Q: The target is an SbsA Ig-like domain-containing protein from Ignavibacterium, with this sequence: MKSLIKILLSTSILLSINNTFAQAAEPETSKVLVKFSEPMSHEGIFDVSNYKIICEDNHEIKIYKVGVVDGDTAVILFTEKHQPRKAYRVIVSNLKDKAGNLIHQENNYALYQKDQ

The starting design is an antibody Fv: VH: EVQLVESGGGLVQPGGSLRLSCAASGFTFSDYSMNWVRQAPGKGLEWVGEIRSSDSGGTTHYAESVKGRFTISRDDSKNSLYLQMNSLKTEDTAVYYCARGNLQYVAEFSRDRPRDPWGQGTTVTVSS VL: DIVMTQTPLSLSVTPGQPASISCKSSQSGNKIFLSLYLNWVLQKPGQSPQRLIYEASKRDSGVPDRFSGSGSGTDFTLKISRVEAEDVGVYYCMQELTPLTFGQGTKLEIK

Co-folded model of the target and the binder:
């Protein structure tokens, strides 16, 4: 995020150096759409700390921010780049539906795969 | 309710061609990878290939036994999956099923248990 | 590709007795949550396959509680606590990671 913005200011240098850290940098980000089967309370759904993404090899994927996509039934997670051909799970905590019910612990995860 | 309905099977001579279809309903088809699976008479289930999701259709992967002869495609606007089979051999004789794969780029939380039914399949017979 | 290996390939069980089917994957270590993509499928005689268990241990809707799945890592087991006549058929373990792969199947018969 912050380092990615700074890299945009120096595109020509980036190309000649074959970026290293800074290239994780130009937001080599992934977007993960998280859908809910019911409307969710806005309390907590934008808090990055309420989300965790774990790769099949137990590596944790950093989440930079949470965006709202449509009404109250989905969010987008803006994350570091996923590894190709790996399976992932997203784990949520402290999220409530519009009635104030917390997501049940045994159903607090969802599975997905990233092919890019 | 998730439904998958296969069609397009029939009798064909070796070297011939056939195109199978799979009509999907009850889920967001474009979010999922899709698979073709076949079962020869008296044999087990065998994966044929997959197509991944994407904005315009995903990458495909095939079992070695069908590479270069079979082509998987999808039309997300019609919720349809296709299998074009060329240069058919007698060992391609099977019941063909489509199967829903993984969510791609999408994580979905739901209180309901997932339903992931198999269709009735469509029979391809390759014989002289 | 992940190879799924089932044992036994054939099983003859007296009604009311337990049955156990093993499924092992060729992938180890790096796929420690393969269980989240591991299914058990039953194909009864003359029928299409139907899913019994998903995520290694969760029963699909309408599946009797005498069916249970377990396992993690590379080793998975389907158990039937008391086999009934309606349980005959071929059981496949299946993993949903890409590419989708199946075990060879285990034919369960009553006797």
């Amino acid at each position: 995020m912050k380092s990615l913005i700074k890299i945009l200011l120096s595109t020509s240098i980036l190309l000649s150096i074959n970026n290293t850290f800074a290239q994780a940098a130009e937001p080599e980000t992934s977007k993960v759409l998280v859908k809910f089967s019911e409307p969710m309370s806005h309390e907590g759904i934008f808090d990055v700390s309420n989300y965790k993404i774990i790769c099949e090899d137990n590596h944790e994927i950093k989440i930079y921010k949470v965006g709202v996509v449509d009404g109250d039934t989905a969010v987008i997670l803006f994350t570091e780049k996923h590894q190709p051909r790996k399976a992932y799970r997203v784990i949520v905590s402290n999220l409530k539906d519009k009635a104030g019910n917390l997501i049940h612990q045994e159903n607090n995860y969802a599975l997905y795969q990233k092919d890019q | 309710e998730v439904q998958l309905v296969e069609s397009g099977g029939g009798l064909v001579q070796p070297g011939g061609s056939l195109r199978l279809s799979c009509a999907a309903s009850g889920f967001t088809f474009s979010d999922y990878s899709m698979n073709w699976v076949r079962q020869a008479p008296g044999k087990g289930l065998e994966w044929v290939g997959e197509i991944r999701s994407s904005d315009s259709g995903g990458t495909t992967h095939y079992a070695e036994s069908v590479k270069g002869r079979f082509t998987i495609s999808r039309d997300d606007s019609k919720n349809s999956l296709y299998l074009q089979m060329n240069s058919l051999k007698t060992e391609d004789t099977a019941v063909y099923y489509c199967a829903r794969g993984n969510l791609q780029y999408v994580a979905e939380f739901s209180r309901d248990r997932p339903r992931d039914p198999w269709g009735q399949g469509t029979t391809v017979t390759v014989s002289s | 590709d992940i190879v799924m290996t089932q044992t036994p390939l054939s099983l003859s069980v007296t009604p009311g007795q337990p049955a156990s089917i093993s499924c092992k994957s060729s992938q180890s270590g790096n796929k420690i949550f393969l269980s989240l993509y591991l299914n058990w499928v039953l194909q009864k005689p003359g029928q299409s396959p139907q899913r019994l268990i998903y995520e290694a241990s969760k029963r699909d809707s309408g599946v009797p509680d005498r069916f249970s799945g377990s396992g993690s890592g590379t080793d998975f087991t389907l158990k039937i606590s008391r086999v009934e006549a309606e349980d005959v058929g071929v059981y496949y373990c299946m993993q949903e990671l890409t590419p989708l792969t199946f075990g060879q199947g285990t034919k369960l018969e009553i006797k």

How does it sit on the target?

A: Every structure here, and every gain, loss or unchanged result, is computed rather than measured. Binder residues carry HC or LC for heavy or light chain, numbered sequentially along each.

CDR-H3 pairs its backbone with target L33, K35, S37 and Q113, while HC F109 nestles among target V34, F36, V90, V92 and their neighbours. CDR-L1 covers a second patch, with LC F33 against target C55, E56 and A87 through R89.

Q: What does LC I32E do?

A: It is expected to hurt. The CDR-L1 isoleucine only grazes target E56 and N58, and the glutamate design cannot be placed reliably, so contacts leave the loss unexplained.

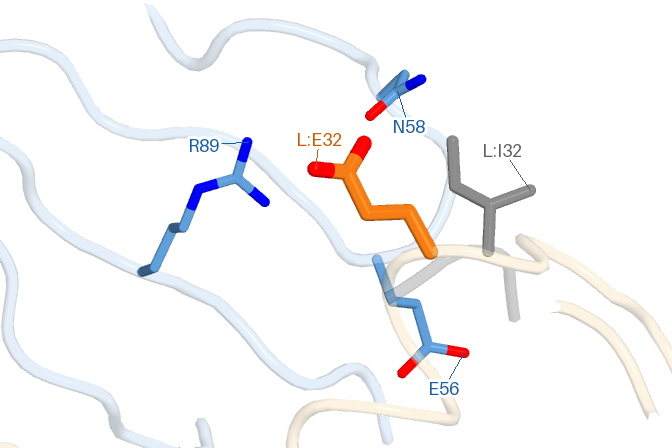
LC I32E is overlaid on the earlier pose, with the old side chain gray, the new one orange, and target E56, N58 and R89 blue. Dashes in these pictures mark polar contacts in a single prediction; only those that persist from model to model count as bonds in the text.

Q: And LC F33Y, next door?

A: This too is expected to hurt. Phenylalanine rests against target C55, Y88 and nearby residues, whereas tyrosine yields no dependable pose. The patch may not accommodate an added hydroxyl.

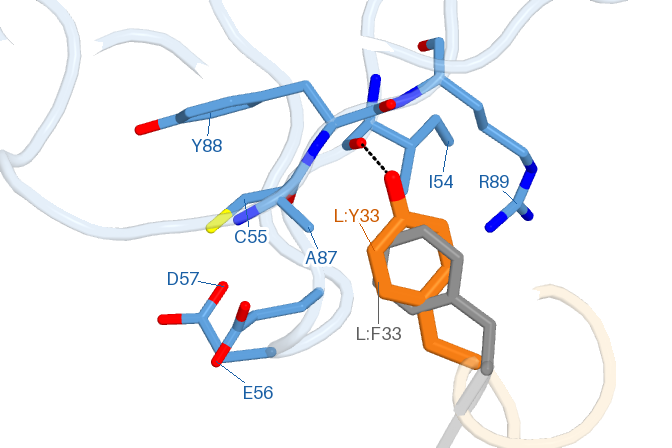
LC F33Y is shown with target C55, E56, Y88 and R89.

Q: What about HC F109T, HC R111K and LC K31R together?

A: The combination is expected to hurt, so the start remains the working design. Originally, HC F109 fills a largely hydrophobic site, HC R111 forms salt bridges with target E38 and D97, and LC K31 skims target E56. Losing the ring is a plausible cause, but the new pose is uncertain and the effects cannot be separated.

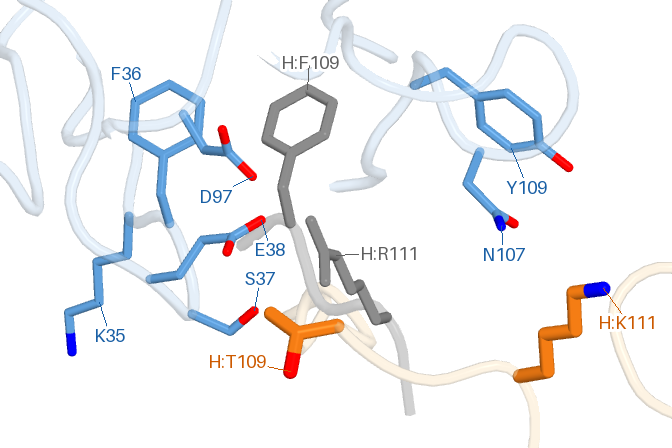
HC F109T and HC R111K are overlaid on the earlier pose near target F36, E38 and D97.

Q: How do HC Y105G, LC I32E and LC L38F fare?

A: They are expected to help greatly, and all three enter the working design. HC G105 gives up tyrosine's contact with target K114 but keeps the backbone hydrogen bonds to target L33 and Q113. LC E32 now forms a salt bridge with target R89, while LC position 38 has no lasting contact before or after. Elsewhere, HC E108 gains a salt bridge to target K35.

Glycine may let CDR-H3 settle more comfortably, but no single substitution earns the credit. LC I32E is unfavorable alone, so its context may matter.

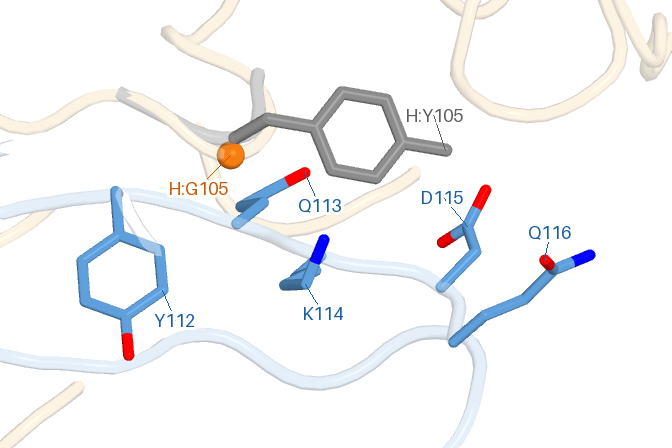
HC Y105G is shown beside target Y112 through Q116.

Q: What follows from HC L103G, HC V106Y and HC F109L?

A: These CDR-H3 substitutions are expected to hurt badly. HC G103 retains the backbone bond to target Q113, and HC Y106 still lies against target L33 and K35. Leucine, however, misses target V34, V90 and H104, suggesting that it fills the phenylalanine site poorly. The salt bridges from HC D31 and HC E108 to target K35 also disappear.

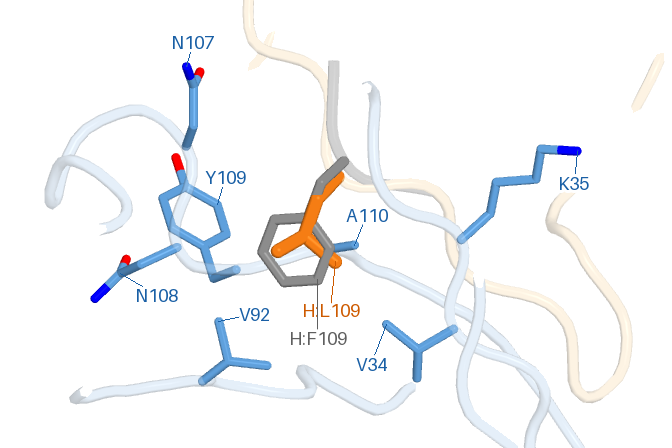
HC F109L appears among target V34, V92, N108 and Y109.

Q: And HC R52Y, HC V106W and LC K31H?

A: Together they are expected to hurt considerably. In CDR-H2, tyrosine touches target R85 and D115 but loses arginine's salt bridge to D115 and hydrogen bond to Q113. LC position 31 stays off the interface. HC W106 keeps valine's neighbours, yet both salt bridges to target K35 vanish again, so a bulky ring here may crowd that lysine.

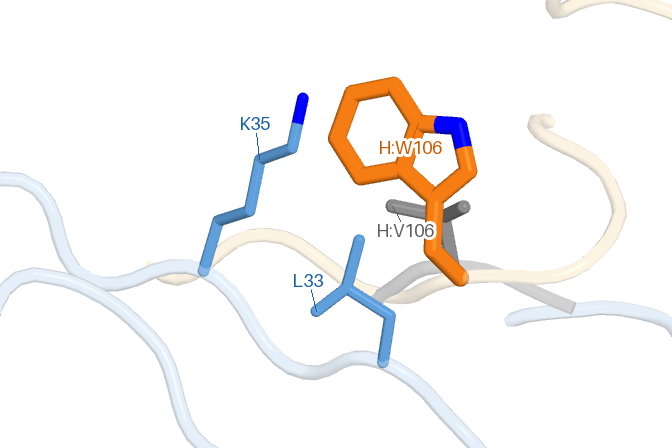
HC V106W is shown with target L33 and K35.

Q: What does HC F109S do alone?

A: It is expected to hurt severely. Serine merely brushes target N107, the ring's broad contacts and the backbone bond to target K35 are gone, and the binder shifts. This suggests that phenylalanine anchors the loop.

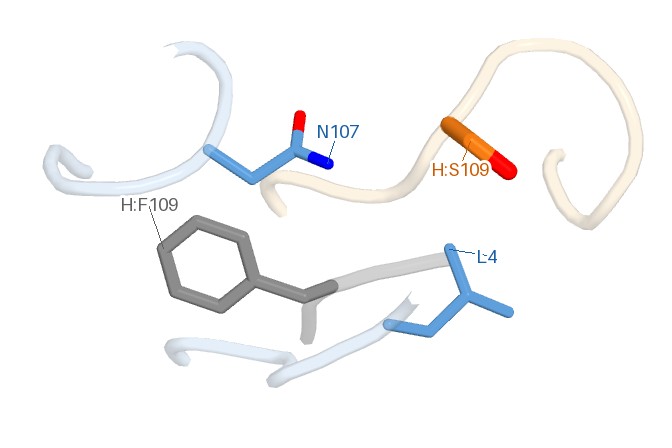
HC F109S appears near target L4 and N107, with the old binder overlaid on the new pose.

Q: How about HC G105N?

A: Asparagine is expected to hurt. It preserves the backbone bonds to target L33 and Q113 and adds a hydrogen bond to target K114, but HC E108 loses its salt bridge to target K35. Glycine's backbone freedom may be worth more than the extra polar contact.

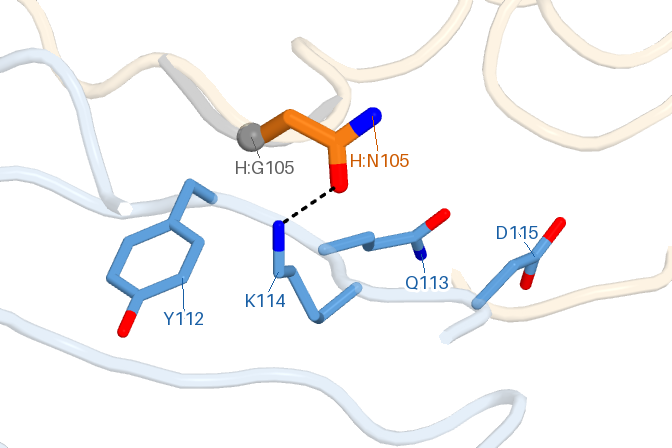
HC G105N is shown beside target Y112 through D115.

Q: What happens with HC G58Y?

A: This substitution is expected to help and joins the working design. Neither residue at this CDR-H2 position steadily touches the target, so the effect is probably indirect, perhaps through loop shape. HC D55 gains a salt bridge to target K114, and HC S56 and HC Q104 gain hydrogen bonds to target D115 and Q113, respectively. LC K58 loses its bond to target Y109.

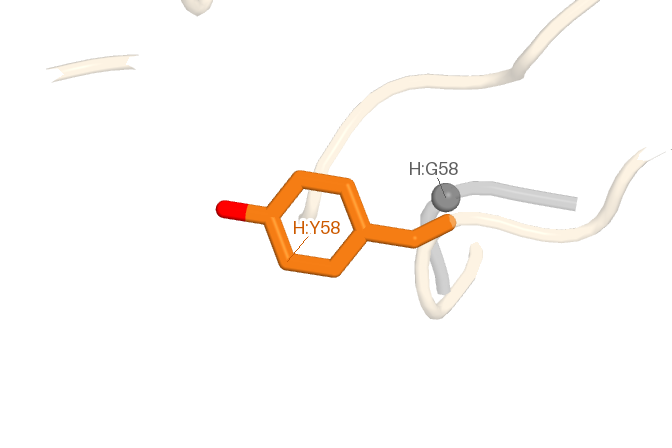
HC G58Y is shown with no target residue close enough to draw.

Q: What about HC F109Y?

A: Tyrosine is expected to hurt. It gains a hydrogen bond to the backbone of target N108 but loses target V34, V90, H104 and A110, along with the backbone bond to target S37. The polar hydroxyl probably keeps the ring from seating as phenylalanine does.

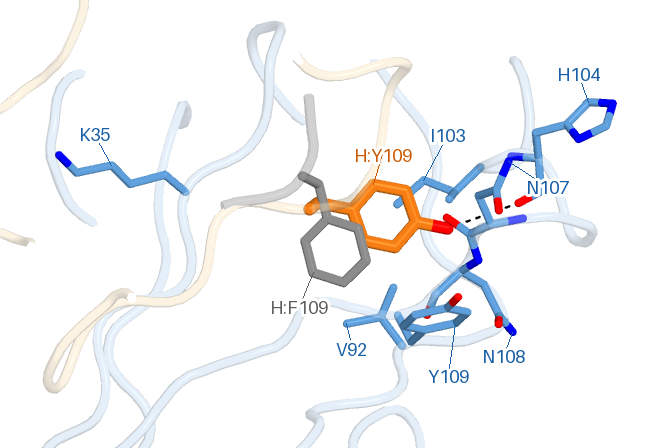
HC F109Y is shown with target V92, I103, H104 and N108.

Q: And LC Y37H?

A: It is expected to make little difference and is not carried forward. Histidine keeps this CDR-L1 position against target L111 while releasing target A87, so that second contact seems dispensable.

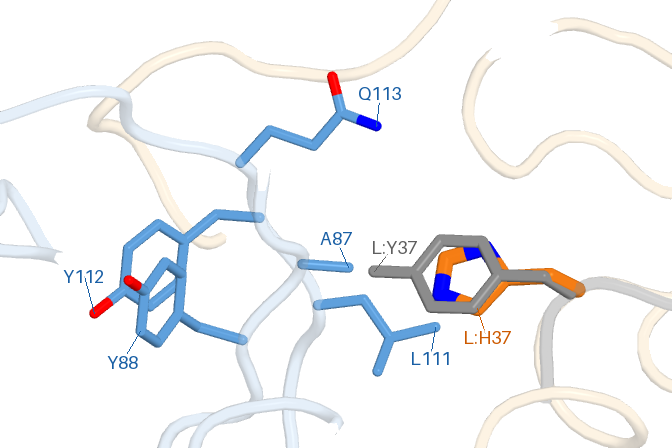
LC Y37H appears beside target A87 and L111.

Q: How does the design with HC R52K, HC G105N and LC F33M fare?

A: This set is expected to hurt substantially. Lysine keeps the salt bridge to target D115 but brings its positive charge near target R85. Asparagine again bonds to target K114, and methionine loses phenylalanine's contact with target I54. The salt bridges from HC D55 and HC E108 also go. Repulsion, a stiffer loop and looser packing could each contribute.

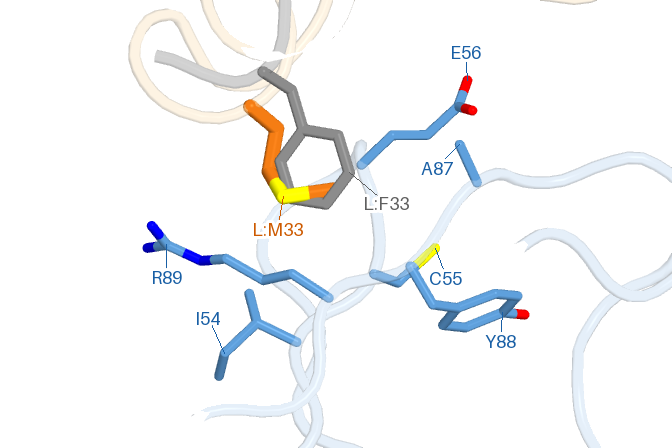
LC F33M is shown with target I54, C55, Y88 and R89.

Q: What does LC L97R do?

A: The expected effect is neutral, and the working design keeps leucine. This CDR-L3 position goes from skimming target E56 and A87 to a salt bridge with E56. That gain may be offset as HC Q104 loses its bond to target Q113 and LC N30 releases target E56.

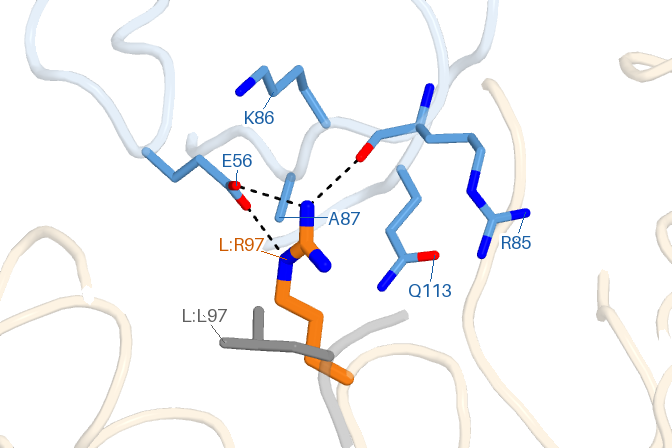
LC L97R appears near target E56, R85 and A87.

Q: And HC G105N alone, now with HC Y58 present?

A: Once more it is expected to hurt. The backbone bond to target L33 survives, but the one to target Q113 is lost, again suggesting that glycine better suits this stretch of loop.

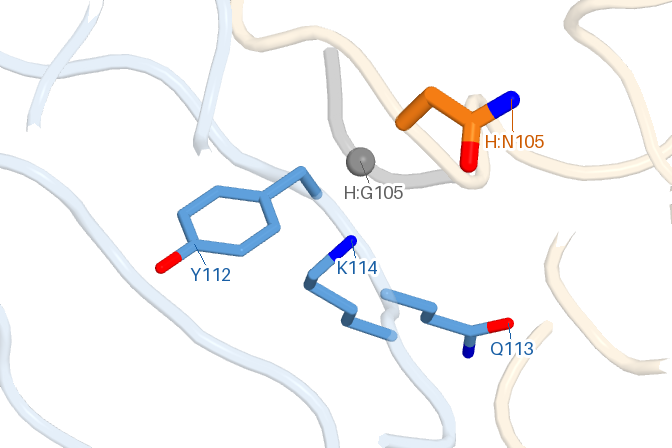
HC G105N is shown beside target Y112, Q113 and K114.

Q: What about HC G105I, HC F109M and LC F33L?

A: They are expected to hurt greatly. Both CDR-H3 positions lose their backbone bonds, methionine only glances off the target, and the binder shifts. LC L33 also misses target I54 and C55. Disrupted backbone pairing and the loss of two rings probably share the blame.

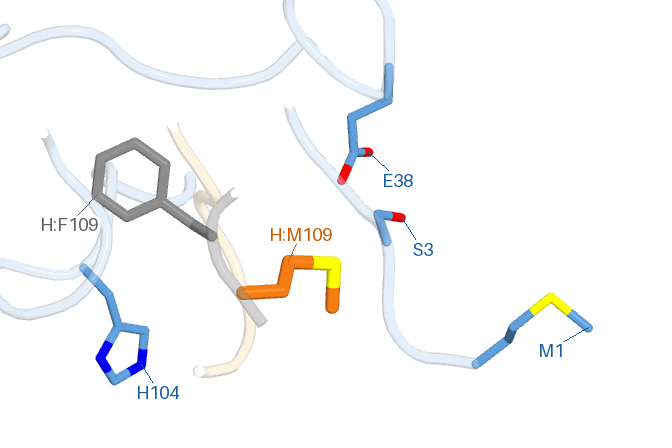
HC F109M appears near target E38 and H104, with the old binder overlaid on the new pose.

Q: Which design is best overall?

A: The one carrying HC G58Y, HC Y105G, LC I32E and LC L38F. It is predicted to be far better than the start, with a confidently modelled interface: VH: EVQLVESGGGLVQPGGSLRLSCAASGFTFSDYSMNWVRQAPGKGLEWVGEIRSSDSGYTTHYAESVKGRFTISRDDSKNSLYLQMNSLKTEDTAVYYCARGNLQGVAEFSRDRPRDPWGQGTTVTVSS VL: DIVMTQTPLSLSVTPGQPASISCKSSQSGNKEFLSLYFNWVLQKPGQSPQRLIYEASKRDSGVPDRFSGSGSGTDFTLKISRVEAEDVGVYYCMQELTPLTFGQGTKLEIK

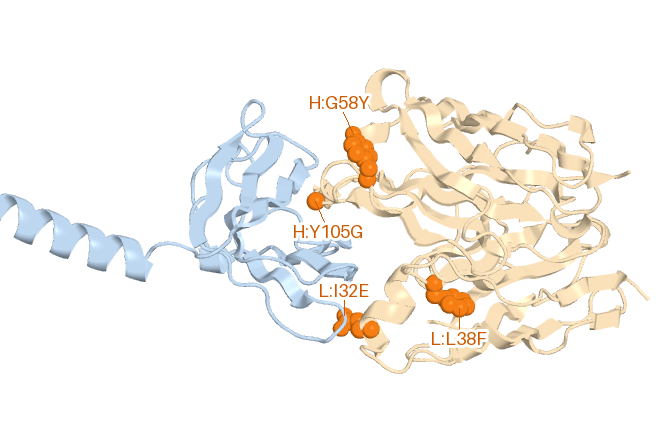
The final complex shows the target in pale blue and the binder in pale orange, with substituted side chains as orange spheres.

Q: What does this target want from a binder?

A: The predictions favor a CDR-H3 whose backbone pairs with target L33, K35, S37 and Q113, with glycine at HC 105, compact valine at HC 106 and phenylalanine filling the hydrophobic site at HC 109. A second phenylalanine at LC 33 suits the patch around target C55 and Y88.

Around these, they favor complementary charges: HC D31 and HC E108 with target K35, HC R52 with target D115, HC D55 with target K114, and LC E32 with target R89. Tyrosine at HC 58 appears to help indirectly.

They argue against replacing either phenylalanine, even with tyrosine, or adding a side chain at HC 105. Large rings at HC 106 also look unfavorable, though that evidence comes only from combined substitutions.